The starting design was a 63-residue, three-helix minibinder set against a largely helical face of an HPt domain-containing protein from Azonexaceae.

Target: MSVPHSLDGFDVMGAVERMLGQPLLWWQAVGLFVEHYADWEQSWRGTIGDDAEERKRVHAIRSAAANVGAGRLAETAGALEDLLLGRLAGGQSVVPEDLRQRLGNDFRESWQAAATAWKENRLGPGGSA

Starting design: MTKEEFIKKIKEIAENPGMSAAERFEELYKVIKEFAKENPGDKELRRLYKAFKTLYEMFKEDQ

Structure prediction before any mutation:
């Protein structure tokens, strides 16, 4: 098993540093991101129209992306979450459609890069198939 | 547990071929949680614990 030292779209050094400098800890977080969040985009799009539910999904990906080092995904999700929180607080801001398009693109790019790397470097029963 | 023992334990879990990725993550979370409780003043360890807690709770929420 080898843990990649770089991954497109990820601040690997920063994420590893935040995890006590342990690449193996970062790599396990990446594995959960790949396996747990595979259907996140479909789930998220199903909540559009319900600001409270959409905010929960966007918060989830914002937090996961920040933890694994997918900085652009985290930033885009953060922008959308902030707008949704403002709307839930009674504000009149409108969510730009291109922001949601950008979030979907950022998710697919980050998830695909992580999934490819994880598949190529898997360990144990979850990786043997 | 010492930091050396902690690092050894997380490597054993992360490299265990008999566990799935979800099982390894869950075990790592438990060990990190216990070690953070033993070392409440360690800011770096608290940051690690919070990162794994967030990922773990979202994982359990979607089950």
């Amino acid at each position: 098993m080898s843990v990649p030292h770089s991954l497109d779209g990820f601040d690997v050094m920063g994420a590893v540093e935040r995890m006590l400098g342990q690449p193996l800890l970062w790599w396990q977080a990446v594995g959960l991101f790949v396996e747990h969040y595979a259907d996140w985009e479909q789930s998220w799009r199903g909540t559009i129209g319900d600001d409270a539910e959409e905010r929960k999904r966007v918060h989830a990906i914002r937090s996961a992306a920040a933890n694994v080092g997918a900085g652009r995904l985290a930033e885009t999700a953060g922008a959308l979450e902030d707008l949704l929180l403002g709307r839930l607080a009674g504000g009149q801001s409108v969510v730009p459609e291109d922001l949601r398009q950008r979030l979907g693109n950022d998710f697919r790019e980050s998830w695909q890069a992580a999934a490819t790397a994880w598949k190529e470097n898997r360990l144990g029963p979850g990786g043997s198939a | 547990m010492t930091k050396e023992e902690f690092i050894k334990k997380i490597k054993e879990i992360a490299e265990n071929p008999g566990m799935s990725a979800a099982e390894r993550f869950e075990e790592l979370y438990k060990v990190i949680k216990e070690f953070a409780k033993e070392n409440p003043g360690d800011k770096e360890l608290r940051r690690l614990y919070k990162a794994f807690k967030t990922l773990y709770e979202m994982f359990k929420e979607d089950q």

All structures and effects on binding described here were computed predictions, not measurements.

Binder helices 1 and 2 lay against target L24, L25 and Q28. Along helix 3, L48 and F52 covered target M19 and L25, L55 met target A29, A64 and N67, and D62 hydrogen-bonded to target H36. Residues belong to the binder unless labelled as the target's.

## Mutant 1: G18->S, I32->T

G18->S and I32->T together diminished predicted binding. Loop position 18 made no lasting target contact in either form, while threonine lost the light touch of I32 on target L25. Either mutation could have been responsible.

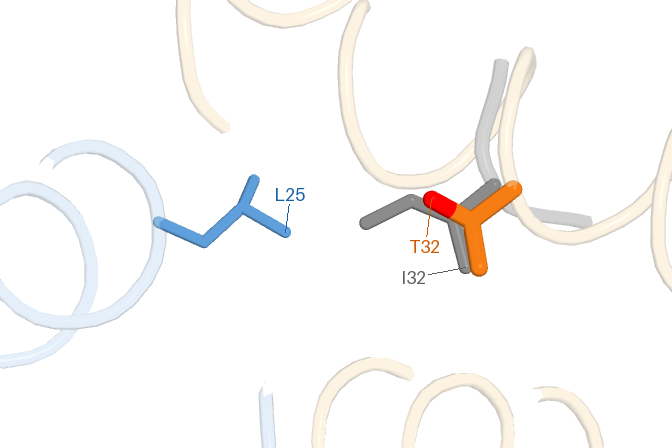
I32->T near target L25, with the old side chain gray, the new one orange and the target blue. Dashes in these pictures mark polar contacts in a single prediction; only those that persist from model to model count as bonds in the text.

## Mutant 2: I7->L

I7->L was predicted to stabilize binding, and this mutant became the current lead. Both isomers rested against target Q22, so the contacts did not explain the gain.

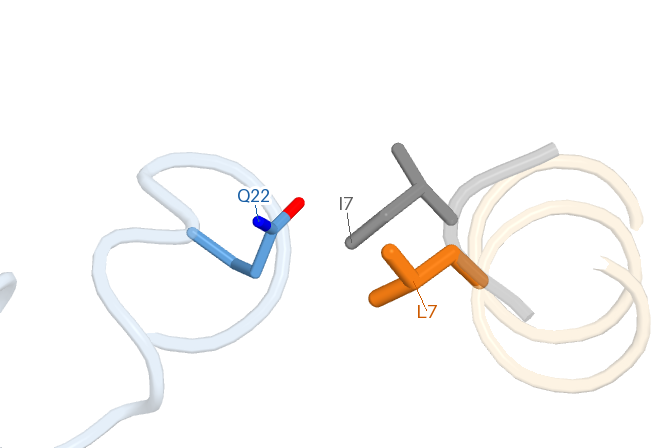
I7->L beside target Q22.

## Mutant 3: I32->F, L55->I

With I32->F and L55->I, the modelled grip was far worse, and no reliable pose emerged. Added bulk near target L25, or a beta-branched side chain against target A29 and A64, may have fitted poorly.

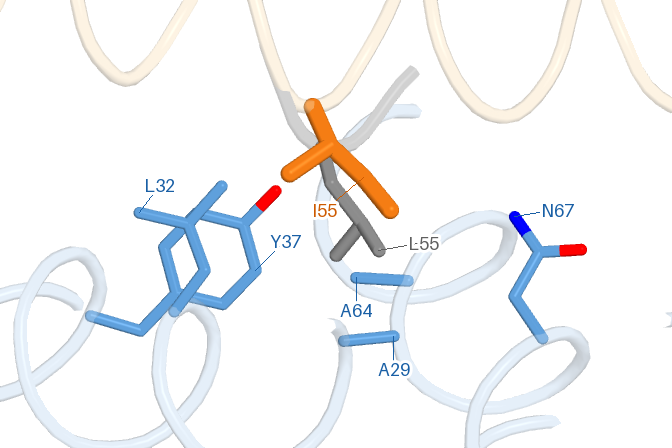
L55->I with target A29, A64 and N67.

## Mutant 4: F52->L

With F52->L, the binder was expected to bind much less tightly. The ring had covered target M19 and L25, whereas leucine only grazed the methionine. L48 also lost target L25, suggesting that this hydrophobic patch needed the larger side chain.

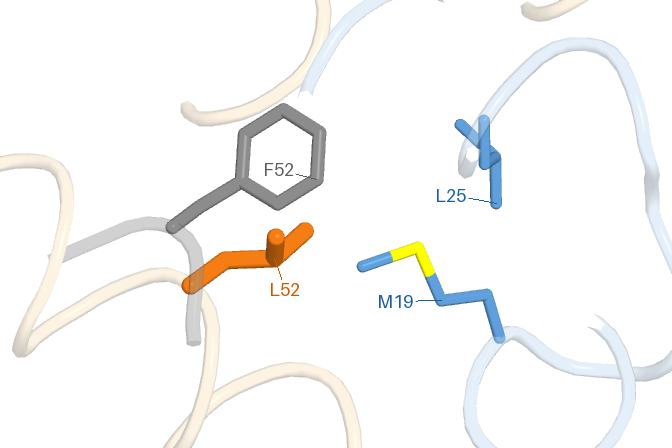
F52->L beside target M19 and L25.

## Mutant 5: A14->E, T54->D

A14->E with T54->D gave a stronger predicted binder, which became the current lead. E14 kept target L24 and hydrogen-bonded to target Q28, while D54 formed hydrogen bonds with target S63 and Y37. Carboxylates can accept such bonds from amides and hydroxyls. The pose also shifted, bringing F25 onto target G31, E35 and W118.

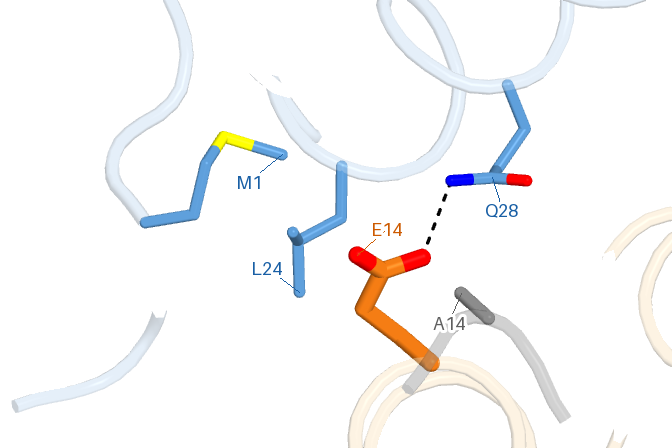
A14->E with target M1, L24 and Q28.

## Mutant 6: I10->R, E14->A, Y56->S, M58->F

Combining I10->R, E14->A, Y56->S and M58->F sharply diminished predicted binding. A14 lost target L24 and Q28, S56 gave up packing against target L32 and H36, and R10 placed a charge beside target leucines. Any of these might have outweighed the new contacts of F58 with target W40 and A60.

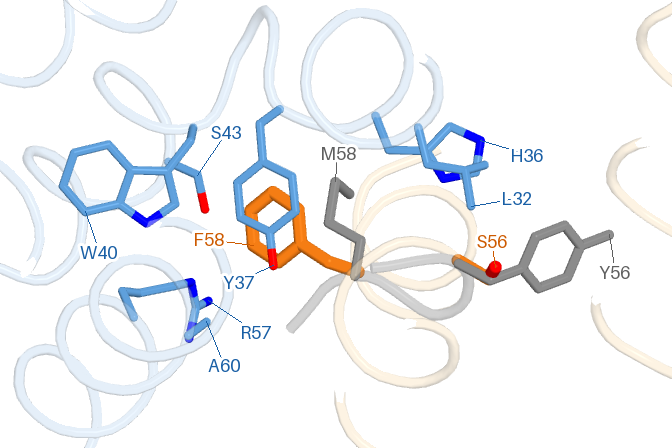
M58->F and Y56->S with target L32, H36, Y37, W40 and A60.

## Mutant 7: P17->E

P17->E was computed to be strongly destabilizing for binding. Neither residue held a target contact, yet the pose moved and F25 left target G31, E35 and W118. Proline's rigidity may have helped the loop support this particular pose.

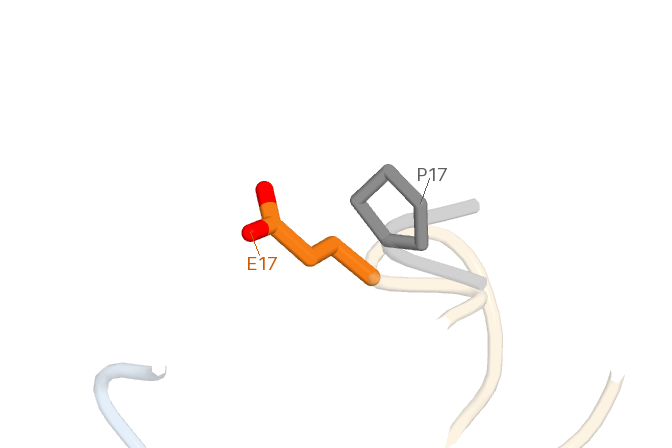
P17->E, with the old binder laid onto the new pose and no target residue close enough to draw.

## Mutant 8: E14->A

With E14->A, the modelled grip worsened. Alanine still touched target L24 and Q28, but the hydrogen bond was gone and F25 again left its patch. This single reversion indicated that E14 itself contributed to the current lead.

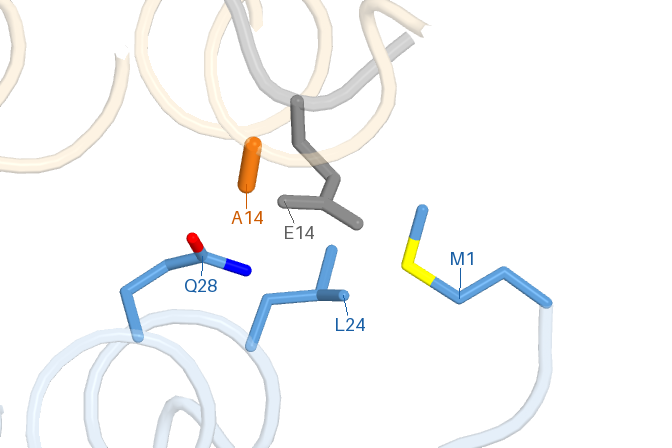
E14->A with target M1, L24 and Q28.

## Mutant 9: P17->E, A22->T

With P17->E and A22->T, much looser binding was expected. T22 gained a hydrogen bond to target H36 and E17 brushed target S128, but F25 was displaced, as with P17->E alone. The new bond apparently did not compensate.

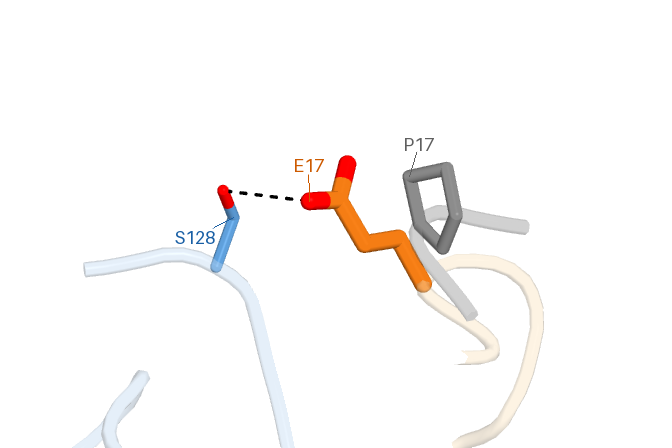
P17->E near target S128.

## Mutant 10: L7->F, I10->L

L7->F with I10->L made a far weaker predicted binder. The two positions kept their respective partners, target Q22 and L25, but F25 lost target G31, E35 and W118. Altered side-chain shapes on helix 1 may have reseated the binder.

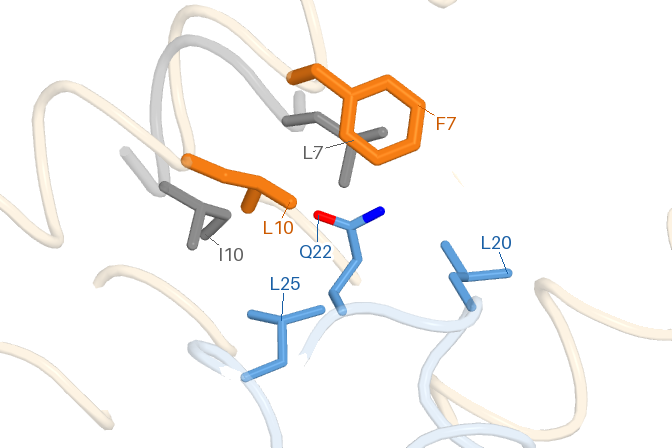
L7->F and I10->L with target L20, Q22 and L25.

## Mutant 11: E14->A, P17->E

Pairing E14->A with P17->E diminished predicted binding. R24 replaced E14 as the hydrogen-bond partner of target Q28, and F25 slipped from its patch. The penalty was smaller than for P17->E alone, so the effects did not simply add.

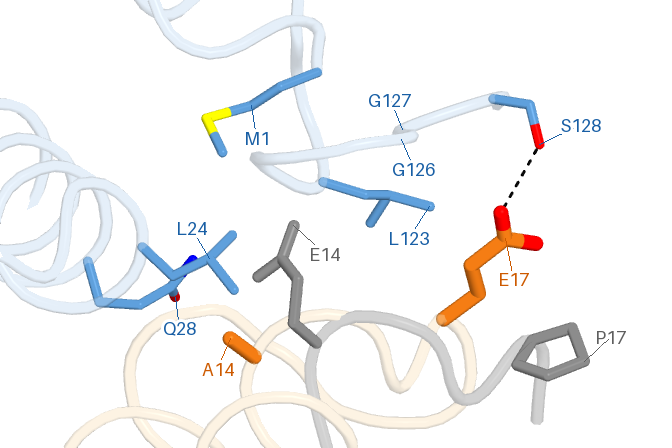
E14->A and P17->E with target residues including L24, Q28 and S128.

## Mutant 12: L48->A, F59->V

L48->A with F59->V was predicted to destabilize binding severely. A48 no longer reached target L25, and in the shifted pose position 59 exchanged target Y37, W40, S43 and R57 for target L32 and H36. Lost hydrophobic bulk at either site was a plausible cause.

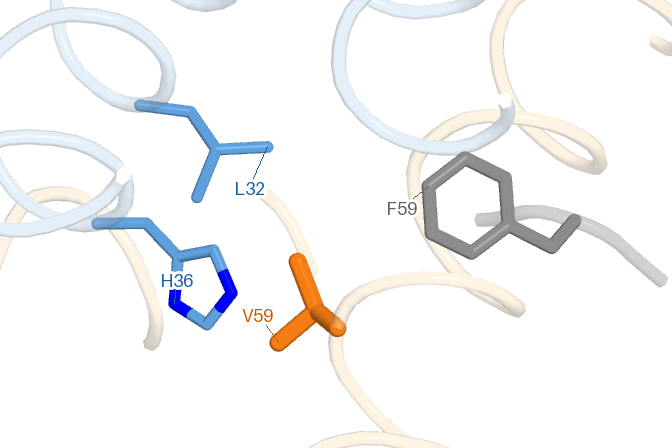
F59->V with target L32 and H36, the old binder laid onto the new pose.

## Mutant 13: E44->R, A51->V, F52->Y, M58->Q

With E44->R, A51->V, F52->Y and M58->Q, the modelled grip improved, and this mutant became the current lead. V51 added contact with target M19, and Y52 kept an aromatic ring on target L25 while hydrogen-bonding to its backbone. R44 stayed on target L20, and Q58 settled against target A60.

F25 moved to target A29, so its earlier patch was evidently dispensable. No single mutation could be credited.

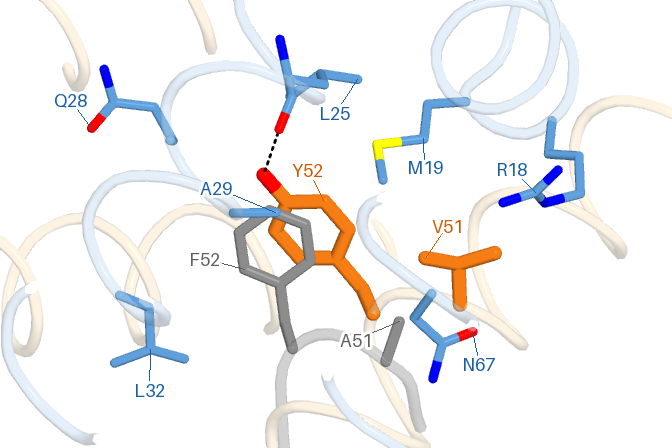
F52->Y and A51->V with target residues including M19, L25 and N67.

## Mutant 14: F6->S, R47->G, L48->F, Q58->L

With F6->S, R47->G, L48->F and Q58->L, the binder was expected to bind far less tightly and could not be placed with confidence. Glycine removed a positive charge near target R18 but may have weakened helix 3, while F48 may have crowded target M19, L20 and L25.

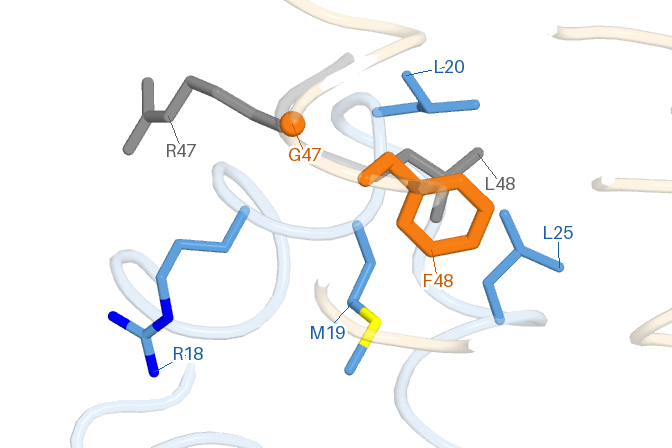
L48->F and R47->G with target R18, M19, L20 and L25.

## Mutant 15: A21->M, R47->M, L48->M, Q58->F

A21->M, R47->M, L48->M and Q58->F produced a much weaker predicted binder. Its pose was too uncertain to assign contacts. Methionine may have been too large where A21 had met target G31 and E35, or a poor substitute for the branched L48.

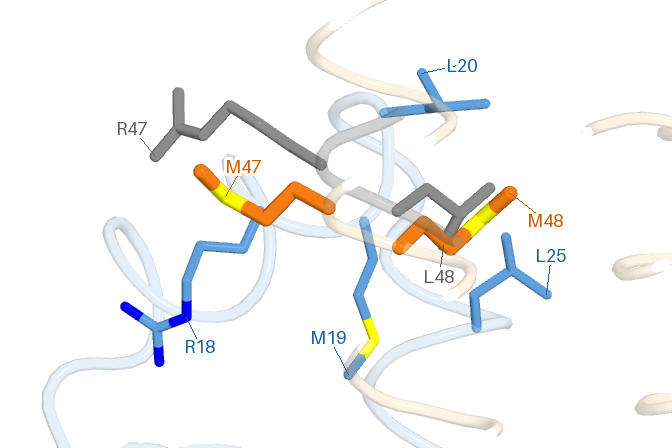
L48->M and R47->M with target R18, M19, L20 and L25.

## Mutant 16: P17->E, A22->T

P17->E and A22->T, examined again, enhanced predicted binding and were carried into the current lead. A22 had only grazed target L32, whereas T22 packed against it and hydrogen-bonded to target E35, roles suited to its methyl and hydroxyl groups. E17 made no lasting contact. A21 gained target W118, and R47 no longer held its charge close to target R18.

The same pair had fared badly in mutant 9, so its value apparently depended on the mutations and pose inherited from mutant 13.

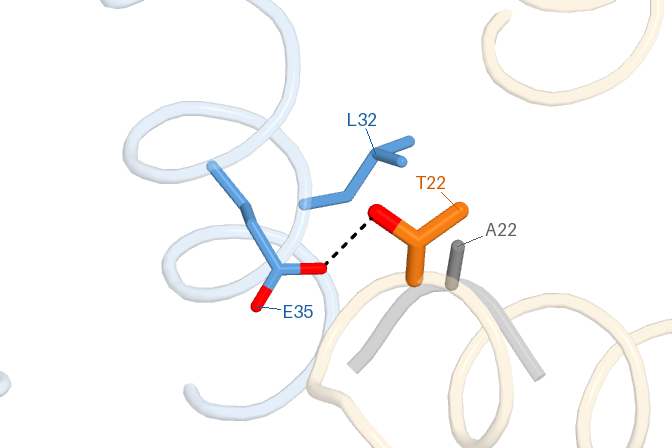
A22->T with target L32 and E35.

## Mutant 17: D62->Q

D62->Q was computed to destabilize binding. Glutamine still lay against target H36 but lost the hydrogen bonds to target H36 and Y37, suggesting that the short carboxylate matched those donors better.

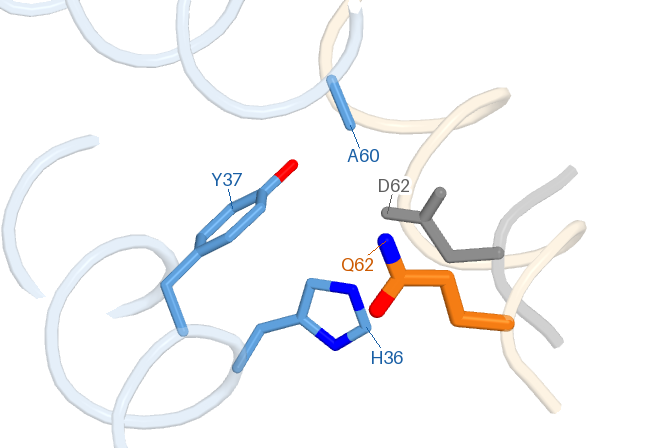
D62->Q with target H36, Y37 and A60.

## Mutant 18: L7->R, D62->W

With L7->R and D62->W, the modelled grip was far worse. R7, like leucine, only brushed target Q22. W62 spread over a broad surface including target Y37, W40 and R57, but forfeited the aspartate's hydrogen bonds. That loss probably mattered, although R7 may have contributed.

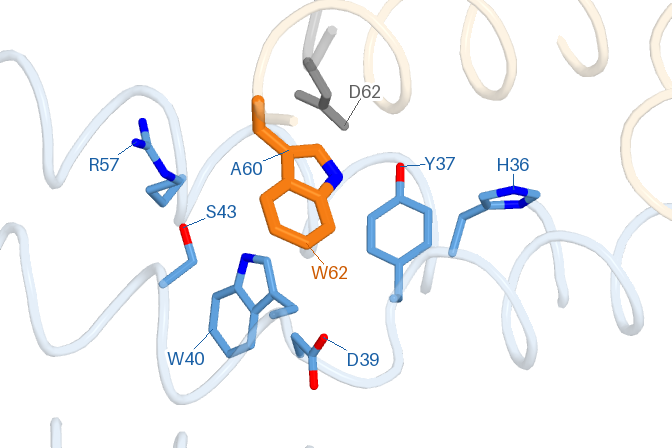
D62->W with target residues including H36, Y37, W40 and R57.

## The final design

Mutant 16 was the best overall, with a confidently modelled interface and far better predicted binding than the start. It carried I7->L, A14->E, P17->E, A22->T, E44->R, A51->V, F52->Y, T54->D and M58->Q.

Final design: MTKEEFLKKIKEIEENEGMSATERFEELYKVIKEFAKENPGDKRLRRLYKVYKDLYEQFKEDQ

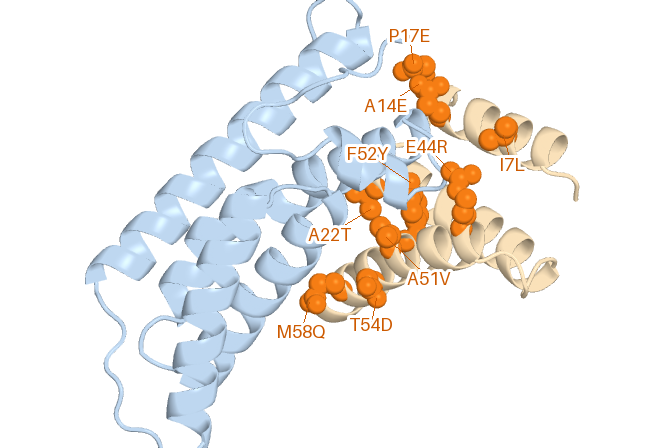
The final complex, with the target pale blue, the binder pale orange and side chains that differ from the start as orange spheres.

## What the predictions favored

The predictions favored hydrophobic cover over target M19, L20 and L25, centred on leucine at binder position 48 and an aromatic ring at 52, with support from I10, L28 and V51. L55 extended that cover to target A64, N67 and V68, and F25 and F59 met target L32.

Around this core, they favored glutamate at 14 beside target Q28, although its hydrogen bond was absent from the final model, and aspartate at 62 for target H36 and Y37. In the final pose, small A21 and hydroxyl-bearing T22 suited the surface around target E35. Leucine was preferred to isoleucine at 7.

The clearest mutations to avoid were leucine at 52, alanine at 14 and glutamine at 62. Replacing L48 or L55 also fared badly, though only tested alongside other mutations. Broader contact did not guarantee better predicted binding, and mutations near the first loop needed reassessment once the pose had changed.